The target was a DUF4269 domain-containing protein.

Target sequence: MVAIFSNWRIVRELSDLKIFLVLQEFEPVLTGTIPLDIAITSSDLDISCAIKNHDEFKQKLFEHYKEQLQFSCRTKSRFEETASICSFKGQNFEIEIFGQNLRVAEQNAYRHMIIEHKILQENDEKFRRDIIKLKERGLKTEPAFAKLLGLEGNPYQALLDYKANLF

Starting minibinder: MSKKEKKLRKQLRYEVYFFFTTLPLQNSEEAQELGKELEELVENGGSSRQIRKVMNKFYRKFGKKSKPARKKFKTIMKKIKKLE

This is the structural model for those sequences.
Amino acid sequence: MVAIFSNWRIVRELSDLKIFLVLQEFEPVLTGTIPLDIAITSSDLDISCAIKNHDEFKQKLFEHYKEQLQFSCRTKSRFEETASICSFKGQNFEIEIFGQNLRVAEQNAYRHMIIEHKILQENDEKFRRDIIKLKERGLKTEPAFAKLLGLEGNPYQALLDYKANLF
Amino acid sequence: MSKKEKKLRKQLRYEVYFFFTTLPLQNSEEAQELGKELEELVENGGSSRQIRKVMNKFYRKFGKKSKPARKKFKTIMKKIKKLE
């Protein structure tokens, strides 16, 4: 049985922090394992944002969340793409807010989540339990999906390529 | 409840949950109340009619503003109909 009341704690915490209100101009979307219902104890709350100005984004998060425990906000370049990552500890969950100069629907976190959602829809509860077990052993989400599907190569790219089998 | 119905309700619960958590609705106490009502109906044997009524109210109030939400709403409504 899925623990539905724990999901409402998540929604309440995000509401209390005013996450979606503060971020409303940035196309905020809850992504990652929580919406997929495959989260484990160490999972955080991931919010994906579409931003144009990284300094403006970080400034806004600093102004609203600087007093939160373990607040951290930084911009990184990865694979020649720039992203900002802000994190802090909420009352019940670690919060991670990700900003990139892409619409959220084009971001890899969202694209992977949609593919993984479709896979979970098309498989049984045993598949979901097996994903959770692999994650508890230390695998990240995409590697866990790739392993159960028998996909080779880079699991992040392999899942994007797998999309053609689903749609 | 039959095995087939239990399976459909588990799938529906997951679909409703994914729908709620991926929309920018989490800041609304009204959306939370409707989401809780919907999940209780799905879990506790609520009829297709009861579930559709709550889904329509939710979509009308919160979901119309998003093209992705419209598509997900239609998919969920089809699954709710299978409970009939």

All structures here were modeled, and every effect on binding is a prediction rather than a measurement.

## Step 1: Q32E

Q32E, in binder helix 2, improved predicted binding. The glutamine had rested against target V11, whereas the glutamate packed on target W8 and formed a salt bridge with R12. Engaging these two residues probably helped, although binder Y14 also moved from target L36 and H117 to E125. The mutation entered the parent sequence.

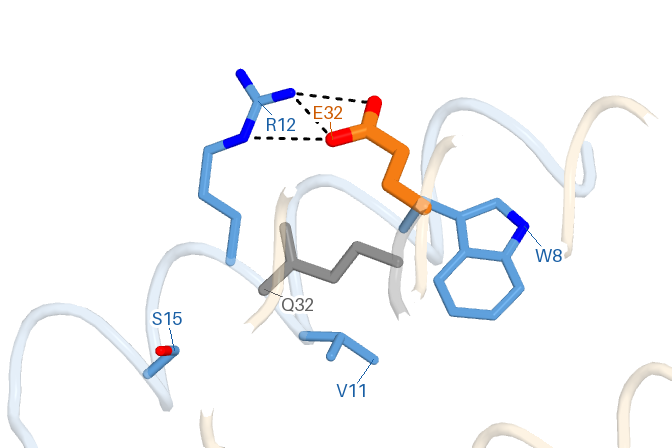
Q32E near target W8, V11, R12 and S15, with the old side chain gray, the new one orange and target residues blue. The close-ups each come from a single predicted structure, whose polar contacts are dashed; the description keeps to bonds found in a majority of the models.

## Step 2: T21V + S28V

T21V + S28V scored above the parent sequence. In binder helix 1, V21 kept the threonine's contact with target P35 while replacing a hydroxyl with a methyl. In helix 2, S28 had touched only target V11, and the valine also reached R12 and S15. Greater nonpolar coverage may explain the gain, but neither mutation was tested alone. Both were carried forward.

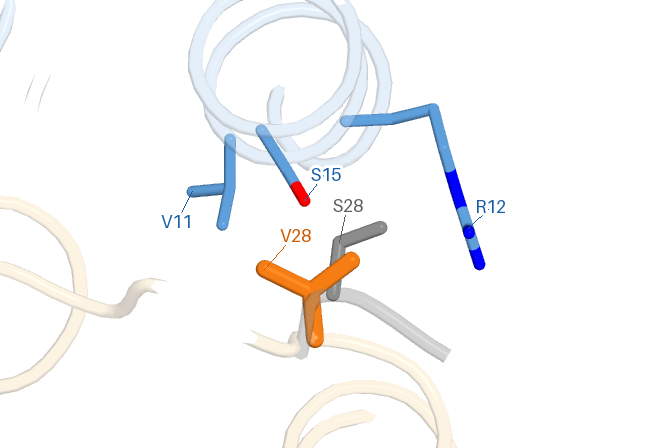
S28V beside target V11, R12 and S15.

## Step 3: E39M + K79H

With E39M + K79H, predicted binding was unchanged. Binder E39, in helix 2, had hydrogen-bonded to the backbone of target I4 and F5, while methionine kept only the packing on I4. In helix 4, K79 had grazed target Q121, and histidine found no stable partner. Those polar contacts appeared dispensable, and the pair was not kept.

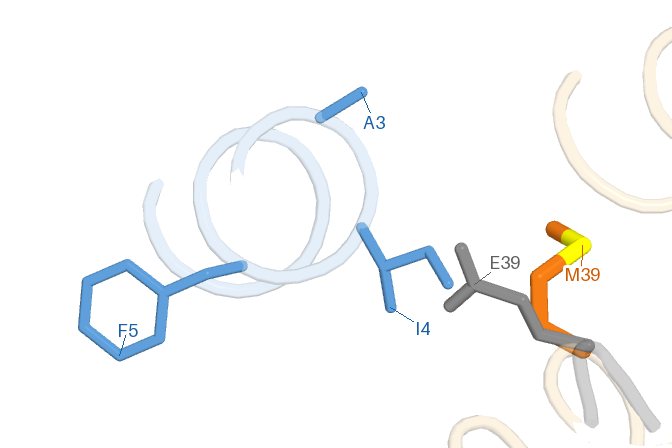
E39M beside target A3, I4 and F5.

## Step 4: G35S

G35S came out level with the parent sequence in the prediction. The glycine in binder helix 2 had scarcely reached target W8. Serine packed against it, as did binder V28, but the added contact brought no evident benefit. Glycine stayed.

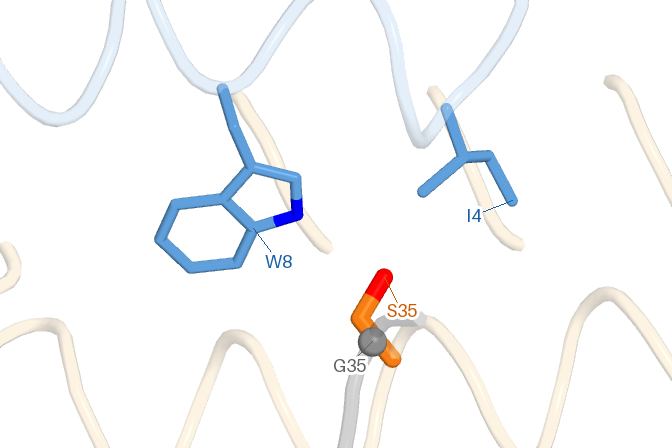
G35S with target I4 and W8.

## Step 5: F20I

F20I came out ahead in the prediction. Both side chains packed on target W8 from binder helix 1, so this position's own contacts did not explain the gain. The smaller, branched isoleucine may have let its neighbors settle, since binder L25 now met target V11 and binder V28 met W8. I20 joined the parent sequence.

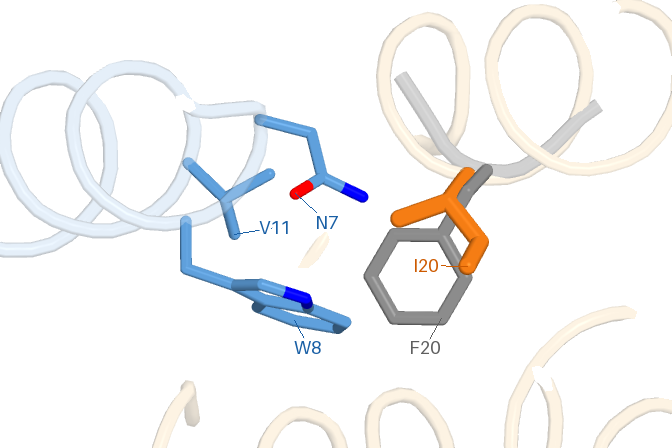
F20I near target N7, W8 and V11.

## Step 6: F18L + S66R

Predicted binding was sharply reduced by F18L + S66R. Binder F18, in helix 1, had spanned target P35, M113, I114 and H117, whereas leucine reached only P35. Binder loop residue S66 had no steady partner, and arginine merely brushed target L21 and Q24. The binder also shifted on the target. Losing the ring's coverage of a largely hydrophobic patch was the likelier cause, though this pair could not establish it. Both mutations were dropped.

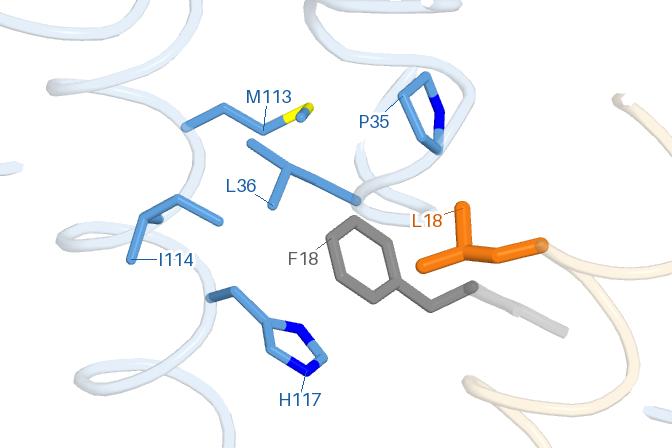
F18L with target P35, L36, M113, I114 and H117.

## Step 7: Y17R

Y17R left predicted binding about the same. In binder helix 1, the tyrosine had packed on target N7, P35 and D37 and hydrogen-bonded to the I34 backbone. Arginine lost P35 but preserved the rest, adding a salt bridge with D37 and hydrogen bonds to N7 and the F5 backbone. The polar gains may have offset the lost ring. The parent sequence kept tyrosine.

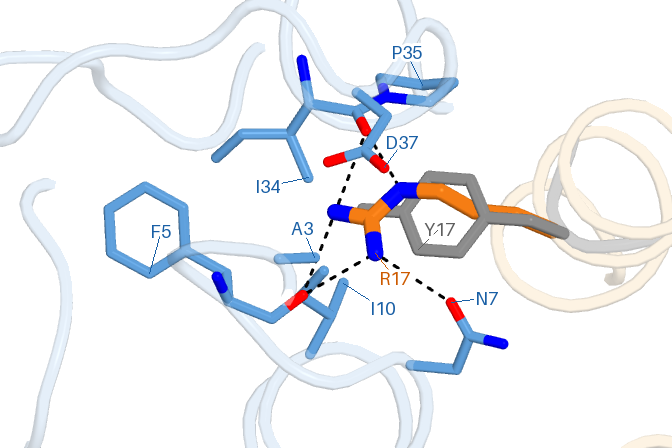
Y17R among target A3, F5, N7, I10, I34, P35 and D37.

## Step 8: Y17M + A31L

Y17M + A31L scored far below the parent sequence. Methionine, unable to donate the hydrogen bond to target I34, abandoned the tyrosine's partners and packed on F5. In binder helix 2, A31 had sat against target W8, yet the larger leucine hardly reached it. The binder moved, and its I20 also lost W8. A missing polar anchor, crowding at position 31, or both could have been responsible. Neither mutation was retained.

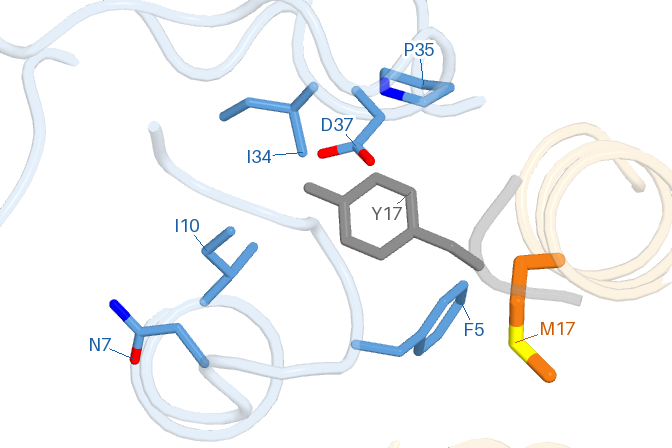
Y17M with target F5, N7, I10, I34, P35 and D37.

## Step 9: T22N

T22N fell far behind in the prediction. The threonine in binder helix 1 had packed on target P35, while asparagine instead hydrogen-bonded to the backbone of target L30. Binder Y14 also lost its contact with target D37 and its hydrogen bond to E125. Threonine's branched, partly nonpolar shape probably suited the proline better than an amide did, and T22 stayed.

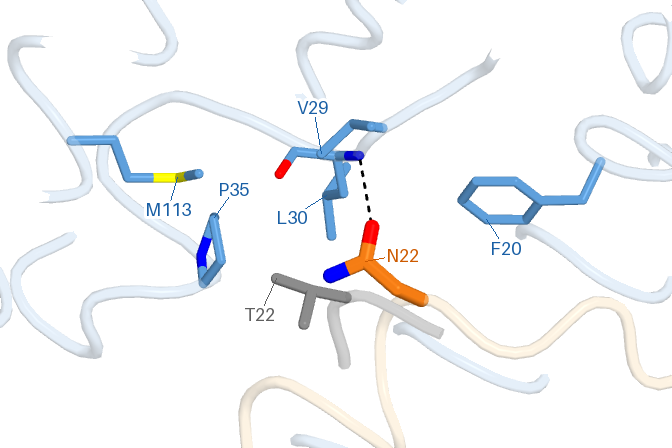
T22N near target F20, V29, L30, P35 and M113.

## Step 10: S66R + P68F

S66R + P68F made no appreciable difference to predicted binding. Neither serine nor arginine at binder loop position 66 held a steady target contact. In helix 4, P68 had only skimmed target Y110, whereas phenylalanine packed on V29, A105 and Y110. Binder K67 also gained a salt bridge with target E27, while binder V28 lost W8. Extending the interface here gave no net benefit, and the pair was set aside.

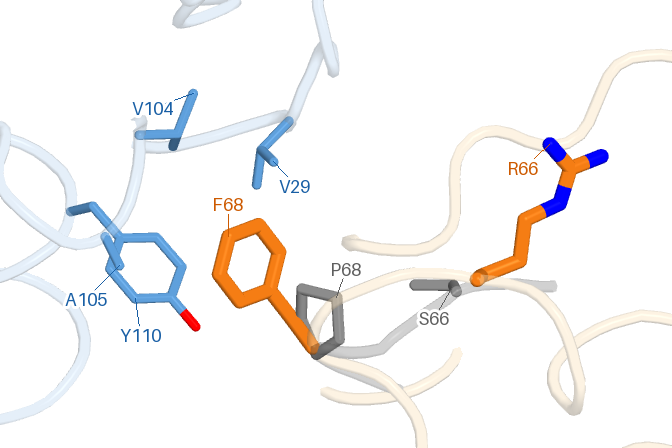
P68F and S66R with target V29, V104, A105 and Y110.

## Step 11: Y14R

Y14R scored on a par with the parent sequence. The tyrosine in binder helix 1 had packed on target D37, E125 and R128, hydrogen-bonding to the latter two. Arginine formed salt bridges with D37 and E125 but put its positive charge beside R128. Attraction and repulsion may have balanced in this mixed patch. Y14 remained.

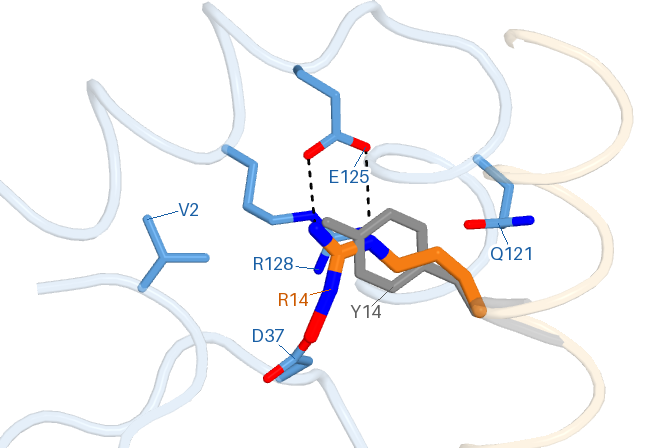
Y14R among target V2, D37, Q121, E125 and R128.

## Step 12: A31P

Predicted binding was unchanged by A31P. Like alanine, the proline in binder helix 2 packed on target W8, suggesting that a compact residue sufficed. Elsewhere, binder T22 gained target M113, and binder E39 lost a hydrogen bond to W8. The mutation was not adopted.

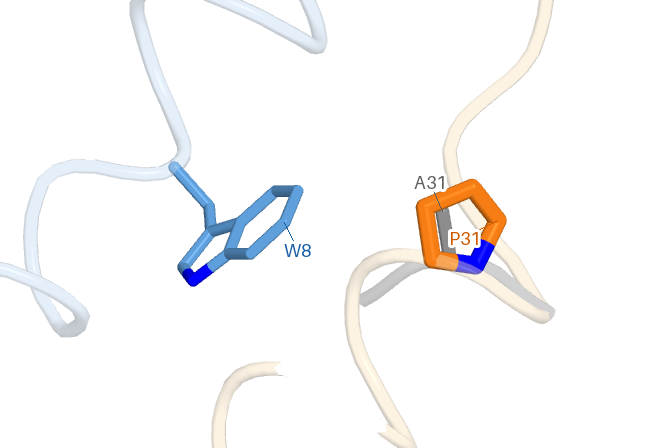
A31P beside target W8.

## Step 13: Y17R + F18L

Y17R + F18L greatly reduced predicted binding. Binder R17 again kept the tyrosine's hydrogen bond to target I34 and formed a salt bridge with D37. Binder L18, however, lost target M113, I114 and H117 and only grazed P35. Since Y17R alone had been neutral, the comparison pointed to F18L, consistent with step 6. The pair was discarded.

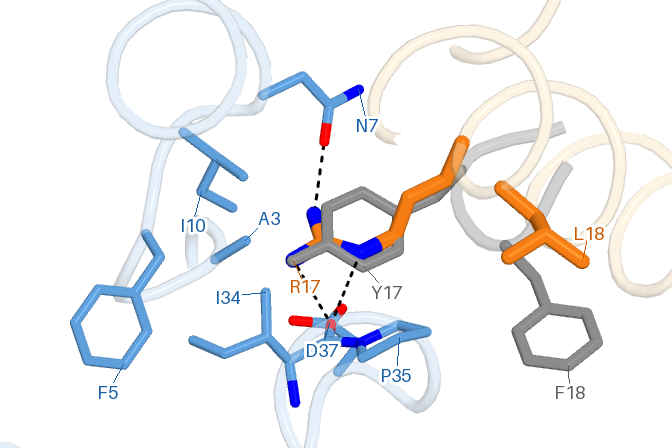
Y17R + F18L, shown with target A3, F5, N7, I10, I34, P35 and D37.

## Step 14: F18S

F18S came out far behind the parent sequence in the prediction. Serine hydrogen-bonded to the backbone of target P35 but gave up all the phenylalanine's packing. Binder Y14 moved onto target L36 and H117, losing its hydrogen bond to E125. Together with the leucine variants, this suggested that the patch needed the breadth of an aromatic ring. F18 was retained.

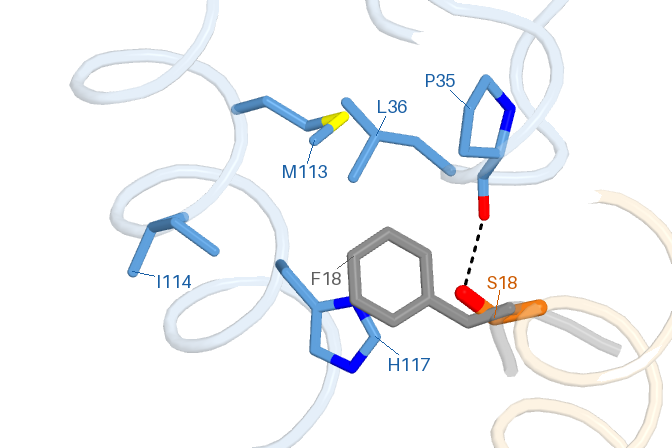
F18S with target P35, L36, M113, I114 and H117.

## Step 15: E32M

E32M held predicted binding roughly steady. Methionine in binder helix 2 gave up the salt bridge with target R12 but packed on W8, V11 and R12, while binder L25 and V28 lost some packing there. The charge thus seemed replaceable by a side chain that still engaged W8 and R12. Glutamate stayed.

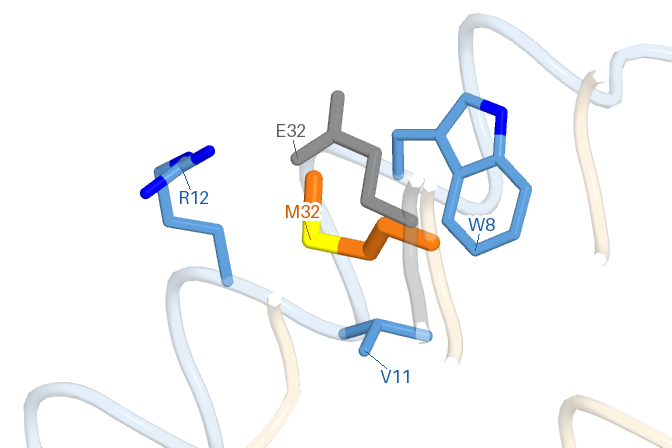
E32M beside target W8, V11 and R12.

## Final design

The best design carried F20I + T21V + S28V + Q32E. It scored far above the starting sequence, with a confidently predicted interface.

Final sequence: MSKKEKKLRKQLRYEVYFFIVTLPLQNVEEAEELGKELEELVENGGSSRQIRKVMNKFYRKFGKKSKPARKKFKTIMKKIKKLE

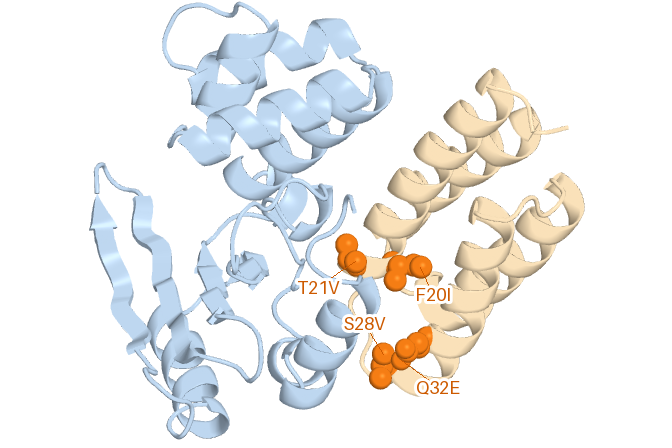
The final complex, with the target pale blue, the binder pale orange and side chains that differ from the start as orange spheres.

## What the predictions favored

The clearest preferences lay in binder helix 1: an aromatic F18 covering target P35, M113, I114 and H117, and a threonine at 22 against P35. Binder positions 14 and 17 accepted tyrosine or arginine, both long hydrogen-bond donors, with 14 facing target D37, E125 and R128, and 17 reaching the I34 backbone.

Around target W8, V11 and R12, the predictions favored isoleucine over phenylalanine at binder position 20, a compact alanine or proline at 31, and glutamate or methionine at 32. Valines at binder positions 21 and 28 helped as a pair.

The changes to avoid were leucine or serine at binder position 18, asparagine at 22, and Y17M combined with A31L. New hydrogen bonds did not make up for lost packing around target P35, and extra contacts from binder positions 35 and 68 brought no predicted gain.